The target is an ATP-binding protein from Campylobacterales.

Target sequence: MFKRISSPVQSARITKMVLGIKDAFNDDKDPLNNACEALDLVVKFKKEHPQDFNELFEILKDLIQEYEQNPDEIKQNLKEILK

Starting binder sequence: SPEIKEMIIEVIQNPEAALSILKKVKKIIENGEEDDDDDEDLKKKARRIITAVRALAKFLLLIQ

Modelled complex:
């Protein structure tokens, strides 16, 4: 069961970072540069909002654990990402 | 897959270190330096980090 984001301000901050990360992968010309841009946003978010980052990390751990219980679903999603 | 889980968690636990590796590899490629064994190992690690960051982006979209 996924932990819900409990604050509108917290949700807005997470959404802004997530949309920035999505935009970093908008093209496929330079995967190394795209990953650098995405990680810059993660590092900035962690520095500016460390408590929000810790809560997000807990949600991601739960997501990853649930996907381990459904490995075919994980393989399909990751195959899409890697291509 | 345990490898992908471990890679994503490692990146999230220390995104600064992951970023540093990617920037170092970006500089190596941009300078056109001749590869040695240490550069190839670093490039392999960077590819794994890129894969993990892409997977991280997918998981983050599920939250939203």
């Amino acid at each position: 069961m996924f932990k819900r984001i409990s604050s509108p301000v917290q949700s807005a901050r997470i959404t802004k970072m997530v949309l920035g990360i999505k935009d970093a992968f908008n093209d496929d010309k330079d995967p190394l540069n795209n990953a650098c841009e995405a990680l810059d946003l993660v590092v900035k978010f962690k520095k500016e909002h460390p408590q929000d980052f810790n809560e997000l990390f807990e949600i991601l751990k739960d997501l990853i654990q649930e996907y381990e219980q459904n490995p075919d679903e994980i393989k399909q999603n990751l195959k899409e990402i890697l291509k | 897959s345990p490898e992908i889980k471990e890679m994503i968690i490692e990146v999230i636990q220390n995104p600064e270190a992951a970023l540093s590796i990617l920037k170092k590899v970006k500089k190596i490629i941009e300078n056109g330096e001749e590869d040695d064994d240490d550069d190839e190992d670093l490039k392999k690690k960077a590819r794994r980090i890129i894969t993990a960051v892409r997977a991280l982006a997918k998981f983050l979209l599920l939250i939203q």

All structures and binding outcomes described here come from prediction, and none has been measured.

The first variant changes binder Ser1 to Asp, Lys5 to Leu, Leu62 to Pro and Ile63 to Leu. Ser1 has no steady contact, while Lys5, in helix 1, touches target Ile64 and forms a salt bridge with Glu68. In helix 3, Leu62 rests on target Leu63 and Tyr67, and Ile63 on target Ile59, Leu60 and Leu63.

Together these substitutions are expected to reduce affinity, so the starting design remains the template, the best design so far. The salt bridge disappears, Pro62 only grazes target Lys79, and the new Leu63 shifts to target Leu78 and Leu82. Proline may disrupt the helix end, though its effect is not isolated.

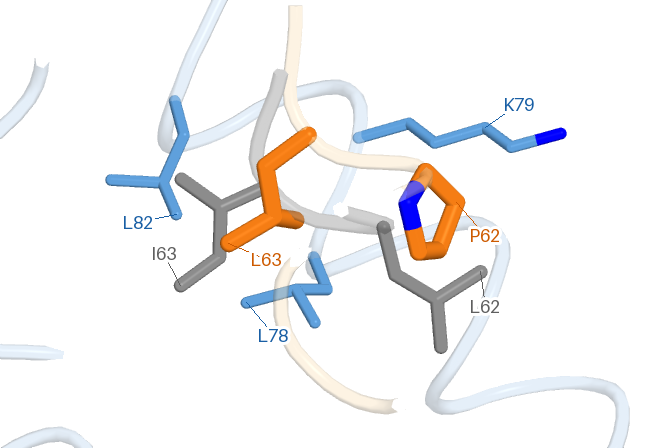
Ile63 to Leu and Leu62 to Pro near target Leu78, Lys79 and Leu82, with the old binder overlaid on the new pose, old side chains gray, new ones orange and target residues blue. Throughout, dashed lines are the polar contacts of just the one model drawn; the text goes by what most predictions agree on, which may be fewer bonds.

Next come Ile9 to Asn, Val25 to Ile, Ile50 to Val and Arg54 to Glu. Ile9 touches target Phe57, and Val25 brushes Leu32. In helix 3, Ile50 meets target Pro31, Leu32 and Ala35, and Arg54 lies against Phe25. Affinity is expected to stay about the same. Asn9 loses Phe57, but the others keep their partners, suggesting that a shorter side chain suffices at 50 and that positive charge is unnecessary at 54.

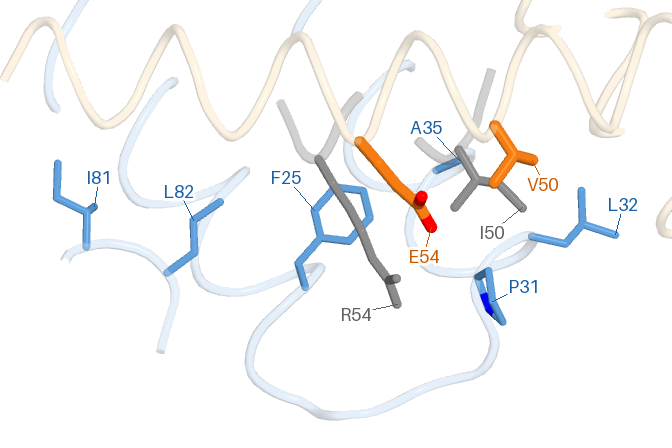
Ile50 to Val and Arg54 to Glu, with target Phe25, Pro31, Leu32 and Ala35.

Binder Leu19, in helix 2, covers target Cys36, Leu39, Asp40 and Val43. Changing Leu19 to Ser is expected to leave affinity essentially unchanged. Serine keeps Leu39 and hydrogen-bonds to Asp40, which may offset the lost hydrophobic contact.

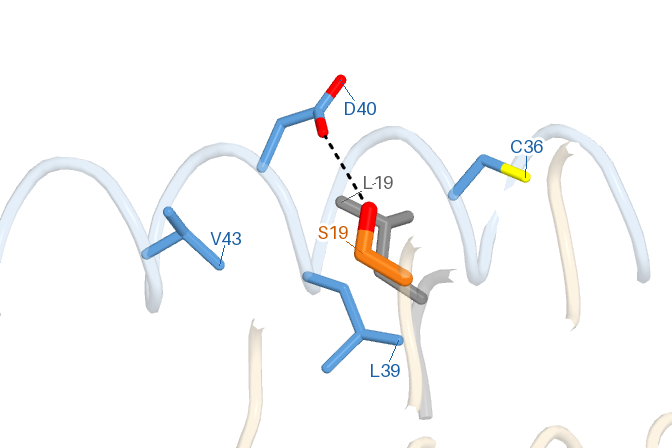
Leu19 to Ser, with target Cys36, Leu39, Asp40 and Val43.

Another variant combines Ala18 to Val, Leu22 to Trp, Ile63 to Arg and Gln64 to Leu. In helix 2, Ala18 skims target Leu39, while Leu22 sits among Leu32, Ala35, Cys36 and Leu39. Ile63 occupies its hydrophobic patch, and the terminal Gln64 brushes target Thr15 and Val18.

This set is expected to reduce affinity sharply. The complex cannot be modelled reliably, so there are no new contacts to interpret. Crowding by tryptophan and a charge among hydrophobic side chains are both plausible causes.

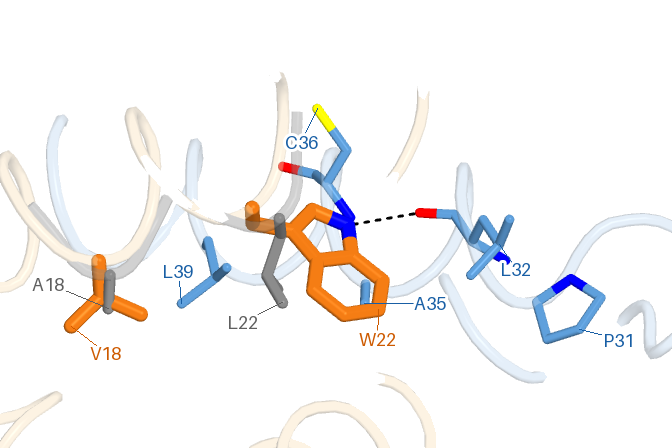
Leu22 to Trp and Ala18 to Val, with target Leu32, Ala35, Cys36 and Leu39.

Now consider Ile12 to Phe, Leu19 to Phe, Val53 to Ala and Leu62 to Gln. Ile12, in helix 1, touches target Phe53, Phe57 and Leu60, and Val53, in helix 3, touches target Phe25, Ala35 and Leu39. Leu19 lies by target Leu39, and Leu62 by target Leu63 and Tyr67.

The expected result is reduced affinity. Phe12 gains contacts, but Phe19 loses target Val43, Ala53 keeps only Phe25, and Gln62 merely grazes Asn77. Thinner hydrophobic packing along helix 3 may be the cost.

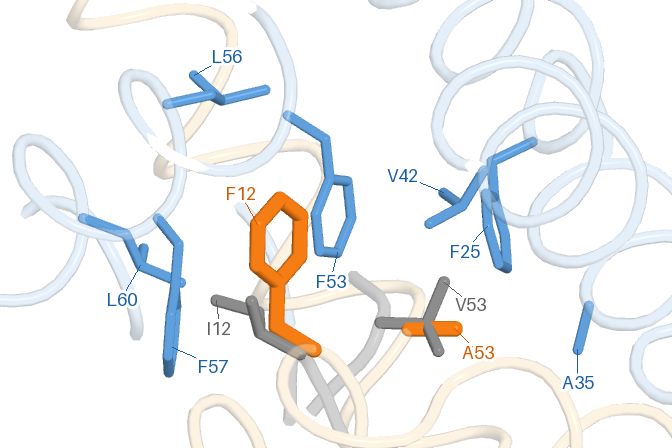
Ile12 to Phe and Val53 to Ala, with target Phe25, Ala35, Val42, Phe53 and Phe57.

The substitution Ile12 to Phe is then made alone, again replacing the side chain that meets target Phe53, Phe57 and Leu60. It is expected to enhance affinity, and this variant becomes the template. The ring keeps those partners and reaches target Val42 and Leu56, while the backbone of binder Gln13 gains a hydrogen bond to target Lys46. Phenylalanine probably fills this partly aromatic pocket more completely. The previous variant's loss therefore seems to stem from its other substitutions.

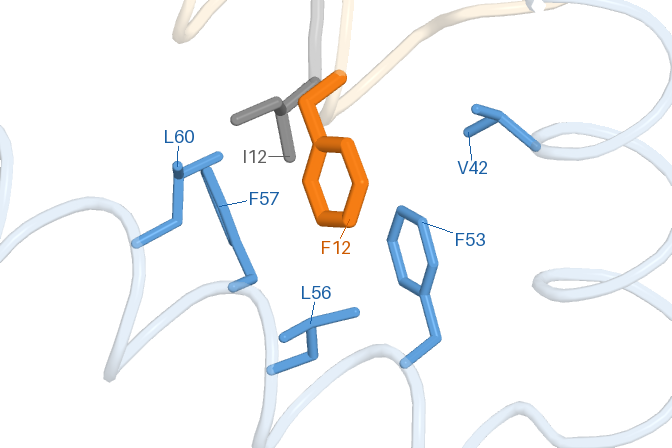
Ile12 to Phe, with target Val42, Phe53, Leu56, Phe57 and Leu60.

Binder Ile29, in helix 2, makes only glancing contact with target Leu32. With Ile29 to Val, no appreciable change in affinity is expected. Valine has no steady partner, so the original contact probably contributes little.

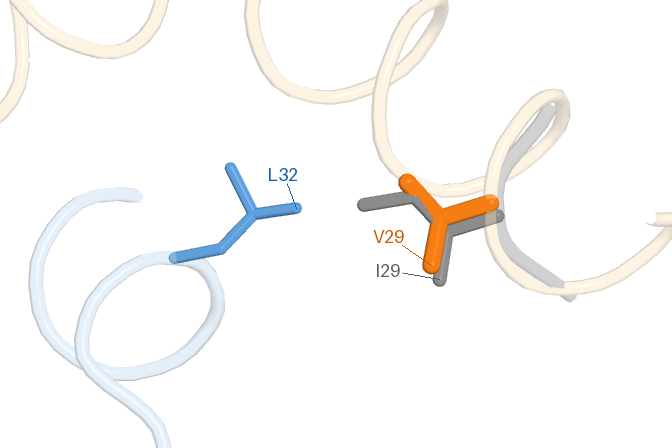
Ile29 to Val, with target Leu32.

In the template, binder Ile9 lies against target Phe57 and Lys61. Changing Ile9 to Met is expected to preserve affinity without enhancing it. The longer side chain also reaches target Leu60 and Ile64, but these added contacts do not explain the flat result. Given that Asn was also tolerated, this position appears permissive.

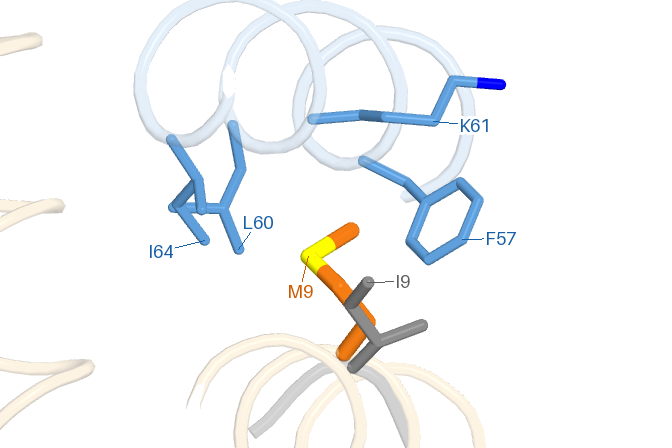
Ile9 to Met, with target Phe57, Leu60, Lys61 and Ile64.

The following variant carries Lys5 to Asn, Leu22 to Ile, Leu60 to Glu and Ile63 to Val. Lys5 pairs with target Glu68, and Leu22 sits by target Ala35 and its neighbors. In helix 3, Leu60 touches target Val18 and Leu56, and Ile63 touches target Leu56, Ile59, Leu60 and Leu63.

These changes are expected to reduce affinity. Asn5 loses Glu68, Ile22 loses Ala35, Glu60 has no steady contact, and Val63 moves to target Lys75 and Leu78. A carboxylate probably suits the hydrophobic site at 60 poorly, although blame cannot be assigned to one substitution.

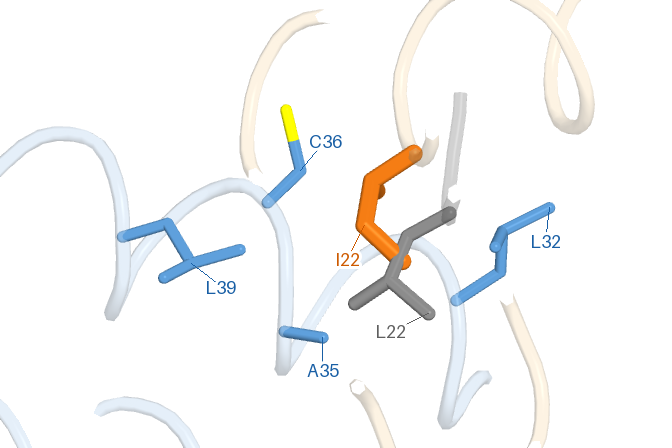
Leu22 to Ile, with target Leu32, Ala35, Cys36 and Leu39.

Binder Arg54 rests on target Phe25 and, in this template, forms a salt bridge with Asp28. Arg54 to Ile is expected to make little difference to affinity. Isoleucine retains Phe25 without the salt bridge, suggesting, as Glu did, that the charge is dispensable.

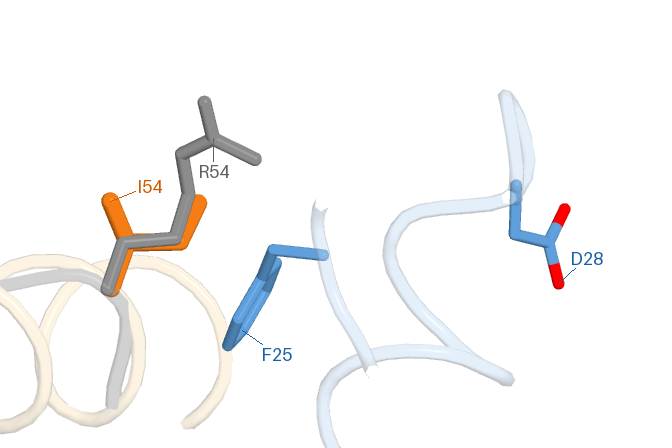
Arg54 to Ile, with target Phe25 and Asp28.

Next are Lys26 to Asn, Arg54 to Met, Phe59 to Tyr and Leu62 to Val. Lys26, in helix 2, touches target Leu32 and hydrogen-bonds to Asn33, while Arg54 meets Phe25 and Asp28. In helix 3, Phe59 contacts target Leu60, Leu63, Ile64 and Tyr67, and Leu62 now contacts target Leu63, Asn77, Leu78 and Ile81.

Expected affinity stays level with the template. Asn26 keeps both interactions, while Met54 loses Asp28, Tyr59 loses Tyr67 and Val62 loses Asn77. Most hydrophobic packing survives, which likely accounts for the tolerance.

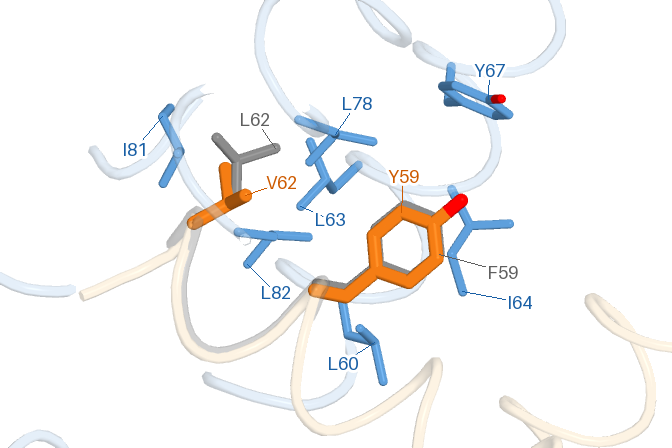
Phe59 to Tyr and Leu62 to Val, with target Leu60, Leu63, Ile64, Tyr67, Leu78 and Ile81.

At the binder's C-terminal end, a variant makes Leu60 to Ile, Leu62 to Val, Ile63 to Glu and Gln64 to Leu. The first three originally meet hydrophobic target residues, including Leu56, Ile81 and Ile59 respectively, while Gln64 brushes target Thr15, Val18 and Leu19.

The combination is expected to reduce affinity. Ile60 keeps only target Val18, and Val62 only Ile81. Glu63 largely withdraws, while Leu64 moves onto target Phe2, Ile59 and Leu63. Since Val62 was tolerated before, the others are likelier causes, particularly the charge at 63.

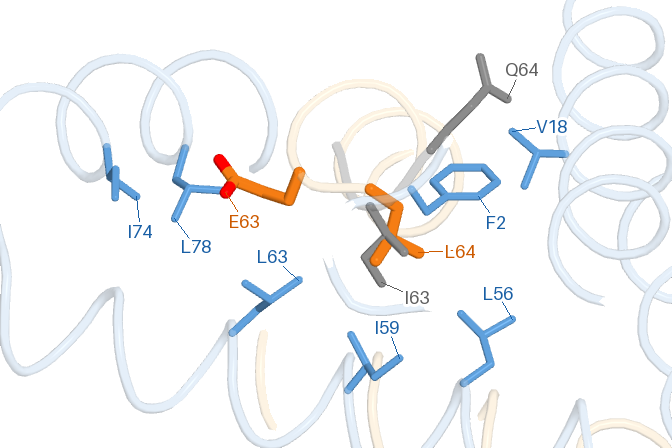
Ile63 to Glu and Gln64 to Leu, with target Phe2, Val18, Leu56, Ile59 and Leu63.

Binder Leu56, in helix 3, touches target Leu60. On its own, Leu56 to Phe is expected to reduce affinity. The ring still meets that leucine, but binder Phe12 loses target Phe53 and Leu56, and the Gln13 backbone bond to target Lys46 disappears. Extra bulk here apparently disturbs the seating of helix 1.

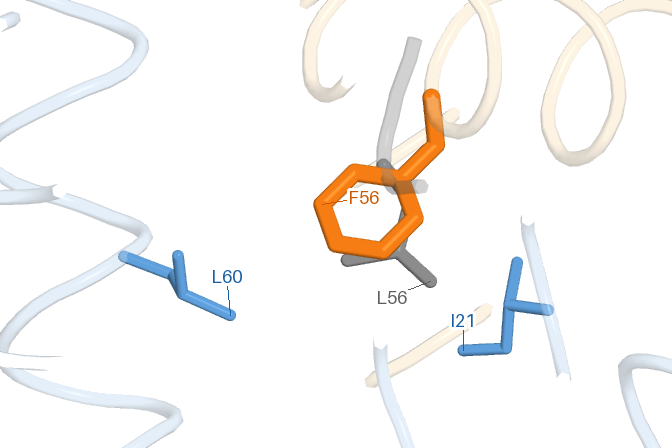
Leu56 to Phe, with target Ile21 and Leu60.

Consider next Lys5 to Arg, Pro15 to Ile, Ile50 to Phe and Leu62 to Asp. Pro15, early in helix 2, contacts target Val42, Val43 and Lys46. Lys5 pairs with target Glu68, Ile50 sits by Pro31, Leu32 and Ala35, and Leu62 lies against target Leu63, Asn77, Leu78 and Ile81.

A large reduction in affinity is expected. Arg5 trades its salt bridge for a hydrogen bond to the target Lys61 backbone, Ile15 swaps Lys46 for Leu39, and Phe50 keeps the same partners. Asp62 hydrogen-bonds to target Tyr67 but abandons the hydrophobic patch. That loss and a disturbed Phe12 pocket may both contribute.

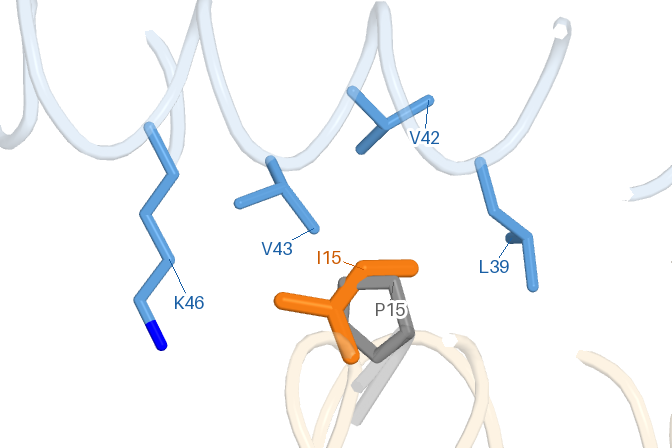
Pro15 to Ile, with target Leu39, Val42, Val43 and Lys46.

Leu19 to Val shortens a binder side chain that now touches target Cys36, Leu39 and Asp40. Affinity is expected to hold steady. Valine keeps the first two, and binder Lys23 picks up a salt bridge with Asp40, although Leu22 loses target Leu39. As with serine, a polar interaction may compensate for reduced packing.

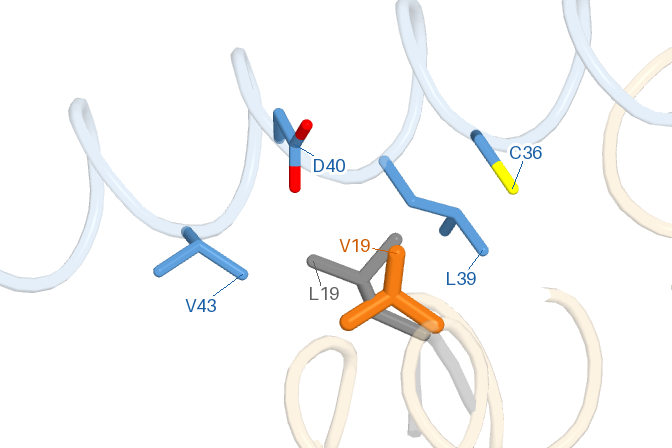
Leu19 to Val, with target Cys36, Leu39, Asp40 and Val43.

Another variant joins Val25 to Thr, Lys26 to Tyr, Leu61 to Ile and Leu62 to Phe. Val25 and Lys26 border target Leu32, with Lys26 also bonded to Asn33. In helix 3, Leu61 touches target Val18 and Lys22, and Leu62 occupies the patch around Leu78.

No real shift in affinity is expected. Thr25 loses contact and Tyr26 loses the hydrogen bond, while Ile61 adds target Ile81 and Leu82, and Phe62 retains leucine's partners. Position 62 seems to accept hydrophobic side chains of several sizes.

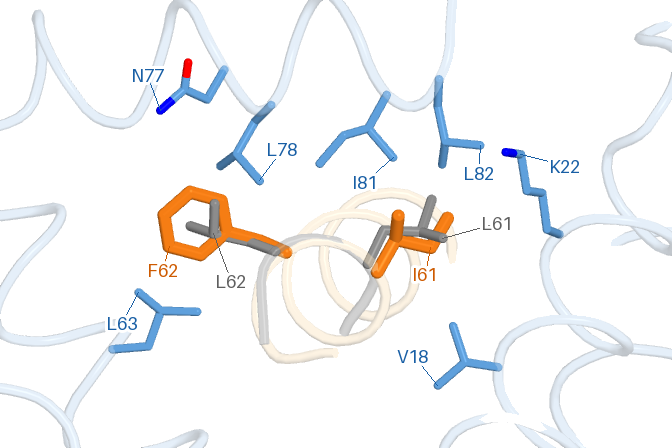
Leu62 to Phe and Leu61 to Ile, with target Val18, Lys22, Leu63, Leu78 and Ile81.

The next substitutions are Gln13 to Met, Ala18 to Ser, Lys23 to Phe and Val25 to Met. Gln13 touches target Phe57 and bonds to Lys46 through its backbone. The other three only skim the target, around Leu32, Cys36, Leu39 and Asp40. This variant is expected to match the template in affinity. Phe23 settles against Cys36, and Met13 keeps both interactions, plausibly because a backbone bond needs no particular side chain.

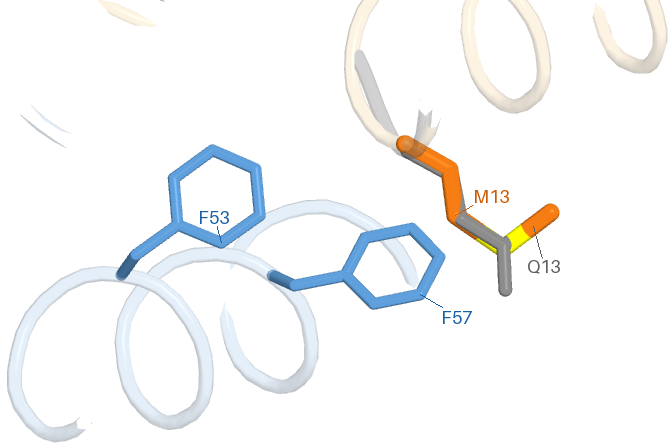
Gln13 to Met, with target Phe53 and Phe57.

Binder Gln64, just beyond helix 3, lightly touches target Thr15, Val18 and Leu19. Changing Gln64 to Lys is expected to reduce affinity. Lysine makes fuller contact with target Thr15 and Leu19, so the contacts alone do not explain the loss. Positive charge beside this largely nonpolar surface may be unfavorable.

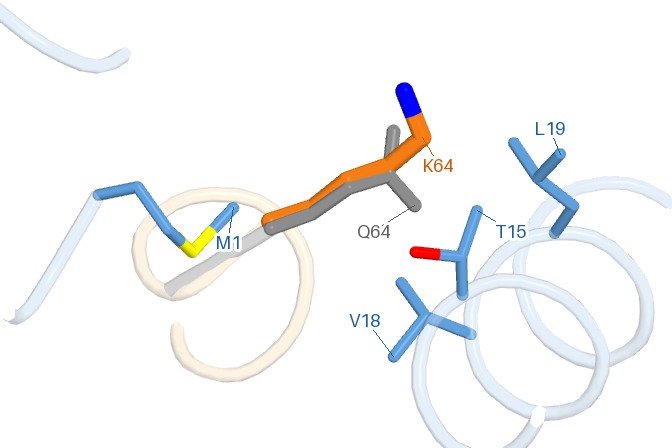
Gln64 to Lys, with target Met1, Thr15, Val18 and Leu19.

In helix 1, a variant combines Pro2 to Arg, Lys5 to Asn, Glu6 to Arg and Gln13 to Glu. Pro2 and Glu6 have no steady contacts, Lys5 meets target Ile64 and Glu68, and Gln13 meets Phe57 and Lys46.

The set is expected to enhance affinity and becomes the template. Arg6 forms a salt bridge with target Glu68, Asn5 hydrogen-bonds to it, and Arg2 grazes it. Glu13 keeps glutamine's contacts, although binder Glu16 loses a salt bridge with target Lys46. Better charge complementarity around Glu68 is a likely reason, but no substitution is isolated, and Asn5 also appeared in a variant with lower predicted affinity.

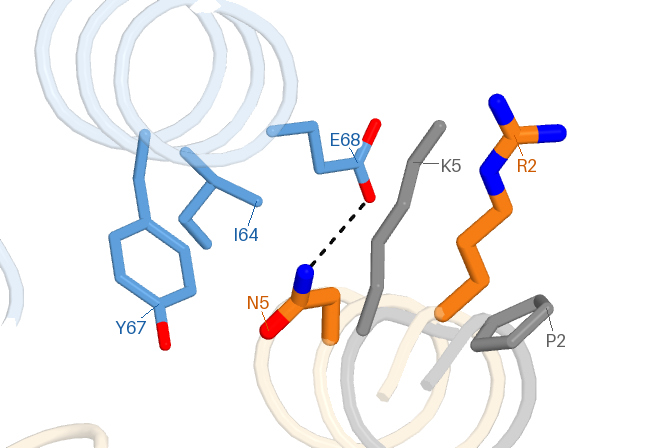
Lys5 to Asn and Pro2 to Arg, with target Ile64, Tyr67 and Glu68.

This design is the best overall, carrying Ile12 to Phe together with Pro2 to Arg, Lys5 to Asn, Glu6 to Arg and Gln13 to Glu. Its interface is confidently modelled, and it is expected to bind more tightly than the starting design.

Final binder sequence: SREINRMIIEVFENPEAALSILKKVKKIIENGEEDDDDDEDLKKKARRIITAVRALAKFLLLIQ

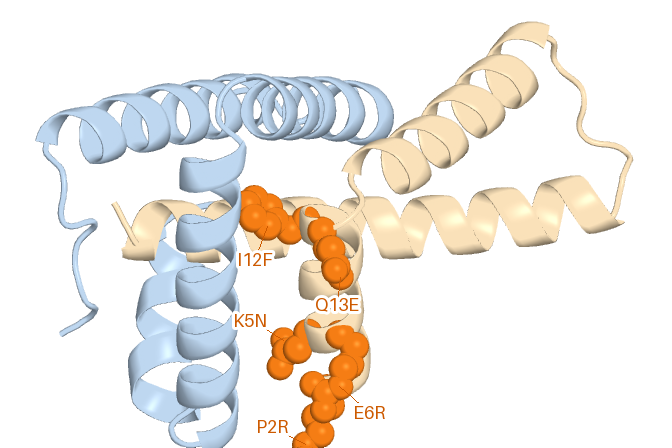
The whole final complex, with the target pale blue, the binder pale orange and the side chains that differ from the start as orange spheres.

For this target, the predictions favor a broad hydrophobic interface with polar partners at its edge. Binder position 12 prefers phenylalanine to isoleucine in the pocket formed by target Val42, Phe53, Leu56, Phe57 and Leu60. Near target Glu68, they favor Arg2, Asn5 and Arg6 as a group, tested together with Glu13.

Binder Pro15, Leu22, Val53, Leu60 and Ile63 are best retained, although the evidence comes only from combined substitutions. Position 59 accepts either Phe or Tyr, position 50 Ile or Val, and position 62 Leu, Val or Phe. Positions 9, 19, 25, 26, 29 and 54 offer more freedom.

The predictions argue directly against phenylalanine at binder position 56 and lysine at 64. Less directly, they discourage tryptophan at 22, proline or polar residues at 62, and charges at 60 or 63, where helix 3 meets the target's hydrophobic surface.